A site that mixes nonpolar side chains with charged ones poses a double problem: a binder must cover the greasy patches without stranding polar groups that give up their water. Here the site spanned helices and loops of a Rap1a immunity protein domain-containing protein from Rhodovastum atsumiense, and the binder was a nanobody. All structures and binding outcomes were computed, and none was measured.

Target sequence: MRRLILSAGVLAAALTGAAQAALTPDTFQIRTAGDLVSLCAPSTSDPNAVAAVHMCQGFLVGAYTVLKTDQEANPRLRLFCTPEPPPSRNDAIAAFITWVNADPSRAALPPVDGVVGYLHQAYPCPVQSSAQTRRK

Starting nanobody: QVQLVESGGGLVQPGGSLRLSCAASGFTFKVSLMSWVRQAPGEGFEWVSSIFLGDKIYDGDSAKGRFTTSRDDAKNTLYLQMSNLQPEDTGVYYCATRSFSIRGLGFTSWGQGTQVTVSS

Predicted structure:
């Protein structure tokens, strides 16, 4: 009789695993893009939610500023082309969260690699070559 | 530990073809910037191409459309298909990648290169 070993007892554990975890000091180390997303979209009831959102916004502004400056100095390595006018900060952050959450492997990325991957897919650039950059 | 190993180089006659491969390990390949760079004897480095997330972001015009860069993320492998090779294509071909987590400028890792010689 094999029906006894497949009881419903396993299903109860899966339901408790869906609860959103509290922010921890380790989350604020921002070791992964997943940590960054957790800071950007914390549970509204988390006592550290305000600190998390401010940390997320500061990180993203800083990362974007450095990435933008770097690719302007190195045009052959340009990875994203932000539109004019640029999206609002809140819209860009919401889209970043959506992008990371669409693929579990993105959450495991280093945080700045996650930001670059999002910017590249959201704001693609035309292909560049040395002949095109010399044209008048 | 990042490792990049190029292969597929060799001696070929003018007008010939070669396919270079770069086996990558030690990093998240599918979201990495990958490049082919070459160095002719006695010359500096020349960027051949760069690809990111499946998109070509740089294509050097000295090849005049004879080279095609691609990647296979399931195999962690970068490819350079070279056709109609000419003597000026002779050199060492390097695979390179860039990490965004620490440095920010230039390429952080290079392979040892594979020799391509185009000669009669």
């Amino acid at each position: 009789m094999r029906r006894l070993i497949l009881s419903a007892g396993v299903l109860a554990a899966a339901l408790t695993g869906a609860a959103q975890a509290a922010l921890t000091p380790d989350t604020f180390q921002i070791r992964t893009a997943g940590d960054l997303v957790s800071l950007c979209a914390p549970s509204t009831s988390d006592p550290n939610a305000v600190a998390a959102v401010h940390m997320c916004q500061g990180f993203l502004v800083g990362a974007y500023t450095v990435l933008k400056t770097d690719q302007e100095a190195n045009p052959r390595l340009r990875l994203f082309c932000t539109p004019e006018p640029p999206p609002s900060r809140n819209d860009a952050i919401a889209a970043f969260i959506t992008w990371v959450n669409a693929d579990p492997s993105r959450a495991a990325l280093p945080p700045v690699d996650g930001v670059v991957g999002y910017l590249h897919q959201a704001y693609p650039c035309p292909v560049q070559s040395s002949a095109q950059t010399r044209r008048k | 530990q990042v490792q990049l190993v190029e292969s597929g180089g060799g001696l070929v006659q003018p007008g010939g073809s070669l396919r270079l491969s770069c086996a990558a390990s030690g990093f998240t390949f599918k979201v990495s910037l990958m490049s082919w760079v070459r160095q002719a004897p006695g010359e500096g480095f020349e960027w051949v191409s760069s690809i990111f997330l499946g998109d070509k972001i740089y294509d050097g015009d000295s090849a005049k459309g004879r080279f095609t860069t691609s990647r296979d993320d399931a195999k962690n492998t970068l490819y350079l298909q070279m056709s109609n090779l000419q003597p000026e294509d002779t050199g060492v071909y390097y695979c390179a990648t860039r990490s965004f987590s620490i440095r920010g400028l230039g390429f952080t890792s290079w392979g040892q290169g594979t020799q391509v010689t185009v000669s009669s």

Numbering runs sequentially along each chain, without an antibody scheme. Replacements were always in the binder, and each round was compared with the incumbent, the best design up to then.

## Round 1: F52S and L53Y

With F52S and L53Y, predicted affinity was far lower than the starting design's. In CDR2, F52 had lain against target L79, V116, G117 and H120, and L53 against the last two. The variant could not be placed reliably. Losing the ring or crowding its neighbour might have been responsible.

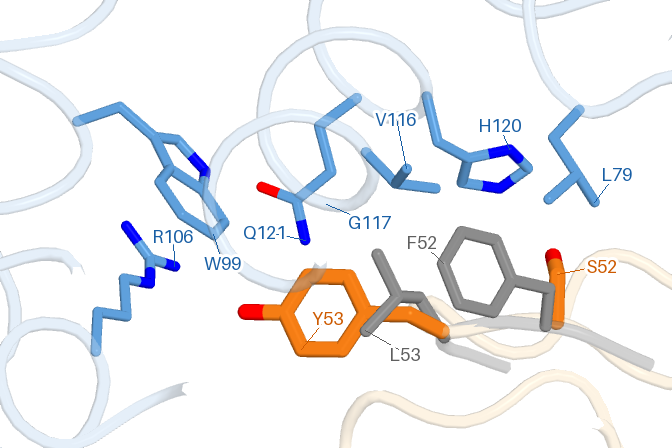
F52S and L53Y overlaid on the earlier pose near target L79, V116 and H120, with old side chains gray, new ones orange and target residues blue. The close-ups each come from a single predicted structure, whose polar contacts are dashed; the discussion ignores those that don't recur across predictions.

## Round 2: G104L and G106S

G104L with G106S, in CDR3, seemed binding-neutral in the prediction. Glycine 104 had only grazed target D70, whereas leucine reached target V66; position 106 stayed free. Binder L33 and F100 also gained target L77 and L67, respectively, to no net benefit.

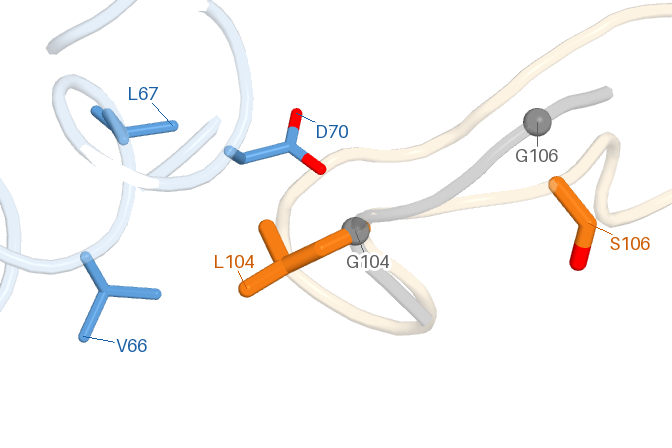
G104L and G106S with target V66, L67 and D70.

## Round 3: G104R

Next to the incumbent, G104R was predicted to bind about equally well. Although acidic target D70 had been near the glycine, arginine found no lasting partner. A backbone hydrogen bond from binder F52 to target H120 lapsed without evident cost.

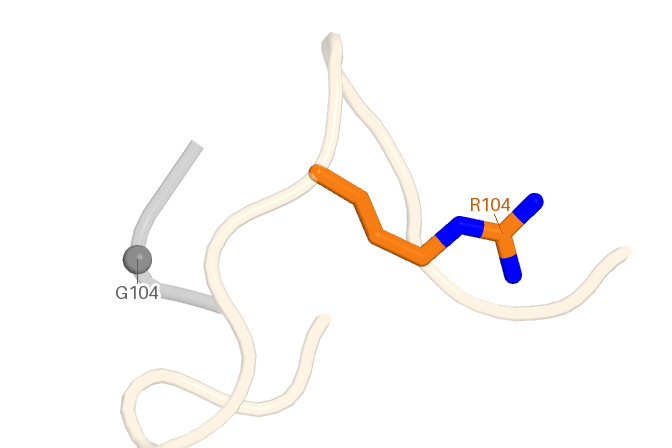
G104R, with the old binder overlaid on the new pose and no target residue close enough to draw.

## Round 4: L33G and L53Q

Under L33G and L53Q, predicted affinity fell sharply. L33, in CDR1, had brushed target L77 and L79, while L53 had covered target G117 and H120. Both replacements removed nonpolar surface, a plausible cause, but no dependable complex emerged to show which mattered.

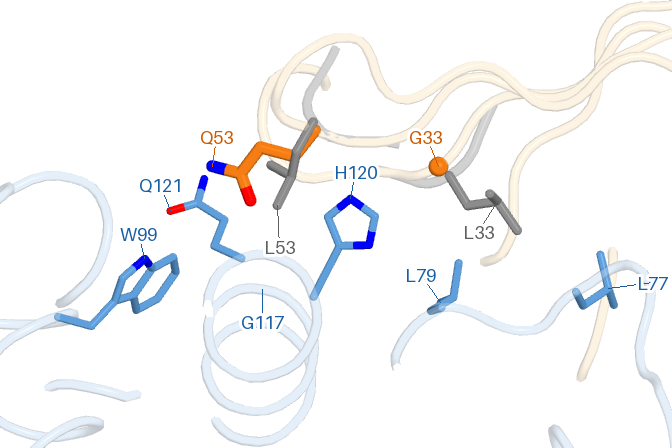
L33G and L53Q overlaid on the earlier pose near target L77, L79, G117 and H120.

## Round 5: D59G and R98Y

The variant carrying D59G and R98Y had far lower predicted affinity. D59, in CDR2, had made a backbone hydrogen bond with target Q128, and R98, in CDR3, had skimmed target L77. With the new pose uncertain, these modest contacts left the drop unexplained.

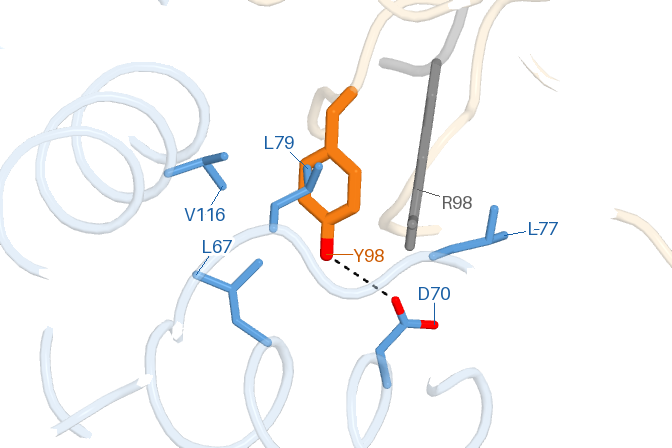
R98Y with target D70, L77 and L79.

## Round 6: I57T and Y58N

I57T with Y58N seemed to hurt predicted binding. These CDR2 residues had rested on target L79 and R76, respectively. Smaller polar side chains probably covered that surface less well, though the variant's placement was too doubtful to tell.

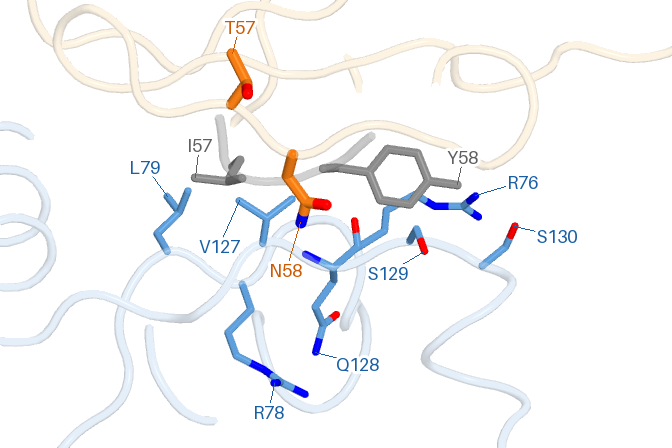
I57T and Y58N overlaid on the earlier pose near target R76, R78 and L79.

## Round 7: G104P

G104P was predicted to bind better than the incumbent, and replaced it. Proline, like glycine, merely grazed target D70. Elsewhere, binder S101 gained a hydrogen bond to the backbone of target D113, and the L33 and F100 contacts of round 2 reappeared. Since leucine and arginine had not helped, proline's restriction of the loop backbone was a plausible explanation.

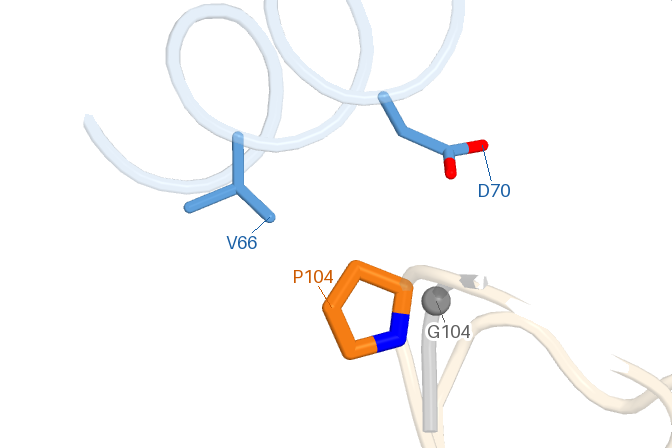
G104P with target V66 and D70.

## Round 8: V31L and F100R

Under V31L and F100R, expected affinity plunged, and no trustworthy pose remained. V31, in CDR1, had touched target L109. F100, in CDR3, had nestled among target L67, L79, V112, D113 and V116. That mostly nonpolar setting would suit a charge poorly, but V31L may have contributed.

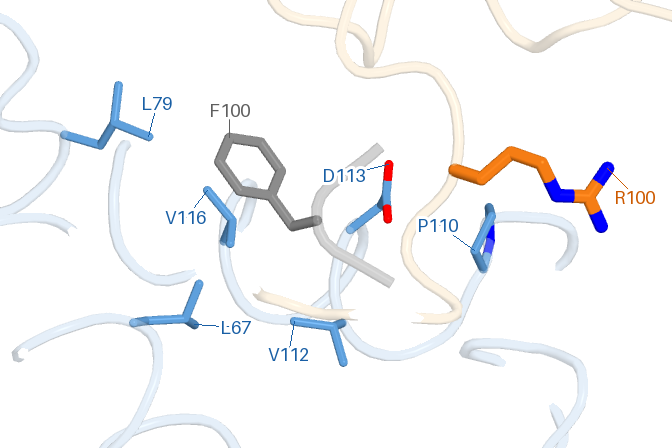
F100R overlaid on the earlier pose among target L67, L79, V112, D113 and V116.

## Round 9: D55T and P104G

For D55T with P104G, computed affinity was lower than the incumbent's. Threonine lost the hydrogen bond that D55, in CDR2, had made to target H120. Binder F100 also left target L67, consistent with undoing the proline's effect on CDR3.

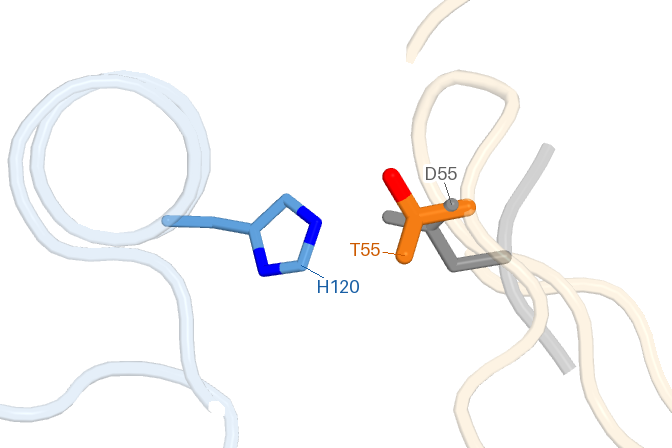
D55T beside target H120.

## Round 10: F52L

F52L alone seemed to hurt predicted binding badly. Phenylalanine had spanned target V116, G117 and H120, but leucine kept only H120. Nonpolar character was apparently insufficient without the ring's breadth.

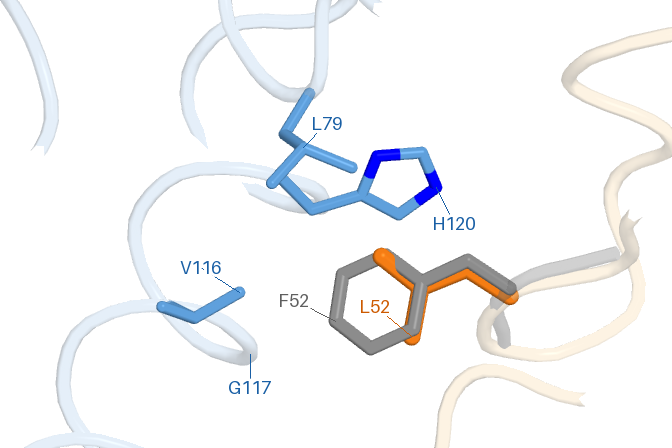
F52L with target L79, V116, G117 and H120.

## Round 11: L53M and K56R

Next to the incumbent, L53M with K56R was predicted to bind far better, and both were carried forward. Methionine kept leucine's contacts with target G117 and H120 and added W99 and Q121, perhaps through its flexible reach. Arginine lay against target H120, where lysine had lacked a steady partner.

The pose shifted too: binder Y58 settled onto target L77 and L79 and hydrogen-bonded to the R78 backbone, while binder D55 lost its bond to target H120. Neither replacement could be credited alone.

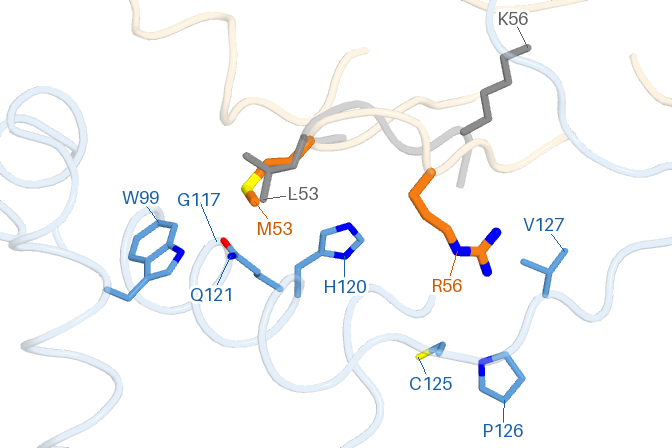
L53M and K56R with target W99, G117, H120 and Q121.

## Round 12: D55W and R98Y

Under D55W and R98Y, modelled affinity dropped steeply. Tryptophan reached target H120, but the pose moved and binder R56 lost that contact. Tyrosine met target L77 at the expense of the salt bridge R98 now made with target D70. Added aromatic contact apparently did not repay these losses.

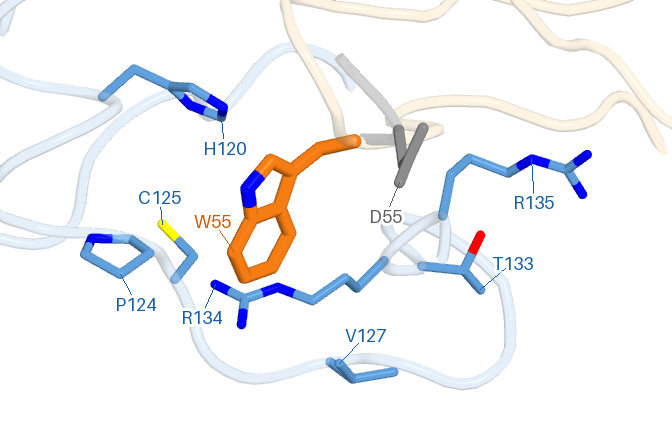
D55W with target H120, C125 and R135.

## Round 13: F52Y and S101P

The F52Y and S101P variant had far lower predicted affinity, with a shifted pose. Tyrosine kept the ring's contacts and added a hydrogen bond to the backbone of target G117. Proline lost all of serine's contacts, including hydrogen bonds to target V112 and D113. Lacking both a hydroxyl and a backbone NH, it was the likelier culprit.

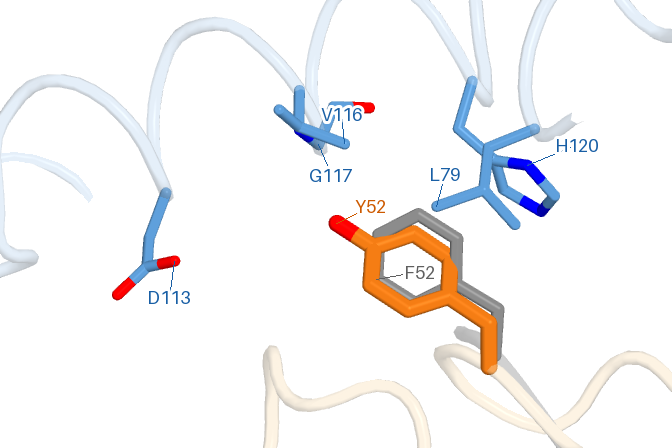
F52Y with target L79, V116, G117 and H120.

## Round 14: Y58M and S99Y

Y58M with S99Y seemed to weaken modelled binding. Methionine still covered target L77 and L79 but lost the hydrogen bond to the R78 backbone. In CDR3, tyrosine leaned on target P110 and D113, giving up serine's hydrogen bond to D113. The salt bridge from binder R98 also disappeared, so polar losses may have outweighed new contacts.

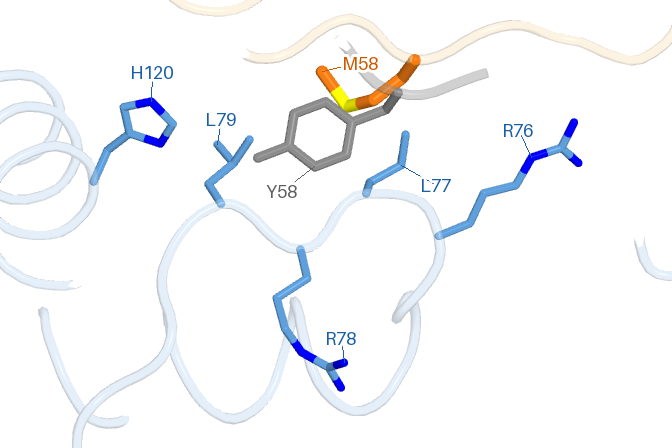
Y58M with target L77, R78 and L79.

## Round 15: S101T and L105S

With S101T and L105S, the binder was predicted to hold the target better, and became the incumbent. Threonine preserved serine's hydrogen bonds to target V112 and D113 and added contact with target P111, plausibly through its methyl group. Binder position 105 largely withdrew from target D70, perhaps sparing that carboxylate a greasy neighbour. Either change might have helped.

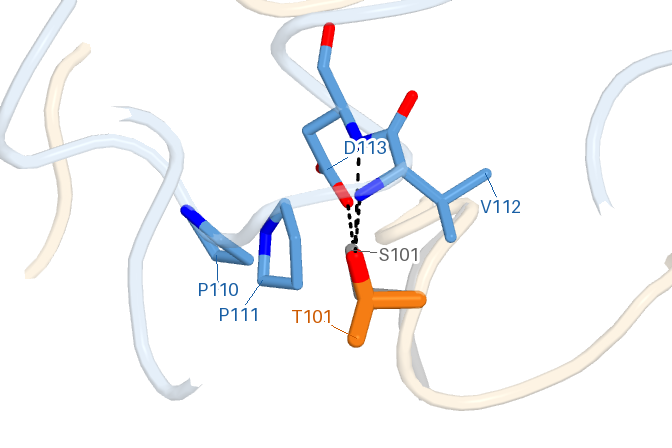
S101T with target P110, P111, V112 and D113.

## Round 16: T28N and S99Y

Under T28N and S99Y, predicted affinity went far down. In CDR1, asparagine kept threonine's contact with target L109, while tyrosine 99 again forfeited the bond to target D113. Binder K30 and Y58 also lost hydrogen bonds, to target S105 and R78 respectively. Suspicion fell on S99Y, though it was never tried alone.

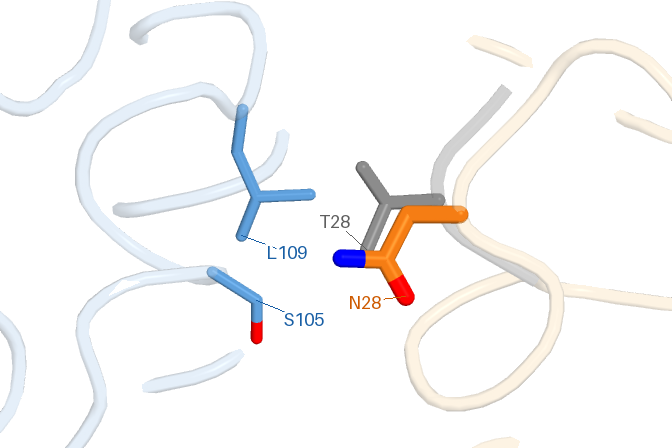
T28N with target S105 and L109.

## What the target wants

The best design came from round 15. It carried L53M, K56R, S101T, G104P and L105S, and was predicted to bind far better than the start, with a confidently modelled interface.

Final nanobody: QVQLVESGGGLVQPGGSLRLSCAASGFTFKVSLMSWVRQAPGEGFEWVSSIFMGDRIYDGDSAKGRFTTSRDDAKNTLYLQMSNLQPEDTGVYYCATRSFTIRPSGFTSWGQGTQVTVSS

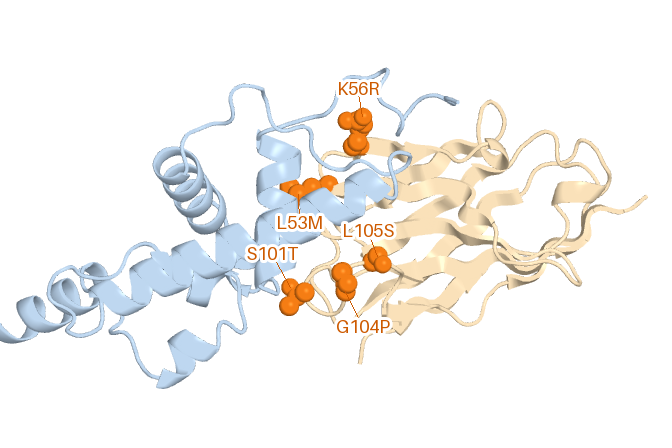
The final complex, with the target pale blue, the binder pale orange and side chains differing from the start as orange spheres.

The predictions favored phenylalanines at binder positions 52 and 100, over the nonpolar surface around target L79 and V116. In CDR2, they favored M53 and R56 together around target H120, with Y58 offering both a ring and a hydrogen bond. In CDR3, they favored small hydroxyl side chains at 99 and 101 for target D113, arginine at 98 for target D70, and proline at 104. In CDR1, K30 paired with target D103 throughout the comparison of start and finish, though it was never replaced.

The clearest thing to avoid was leucine at binder position 52. On the weaker evidence of paired replacements, the predictions also disfavored a charge at 100, proline at 101, and tyrosine at 98 or 99, where bulk came at the price of polar partnerships.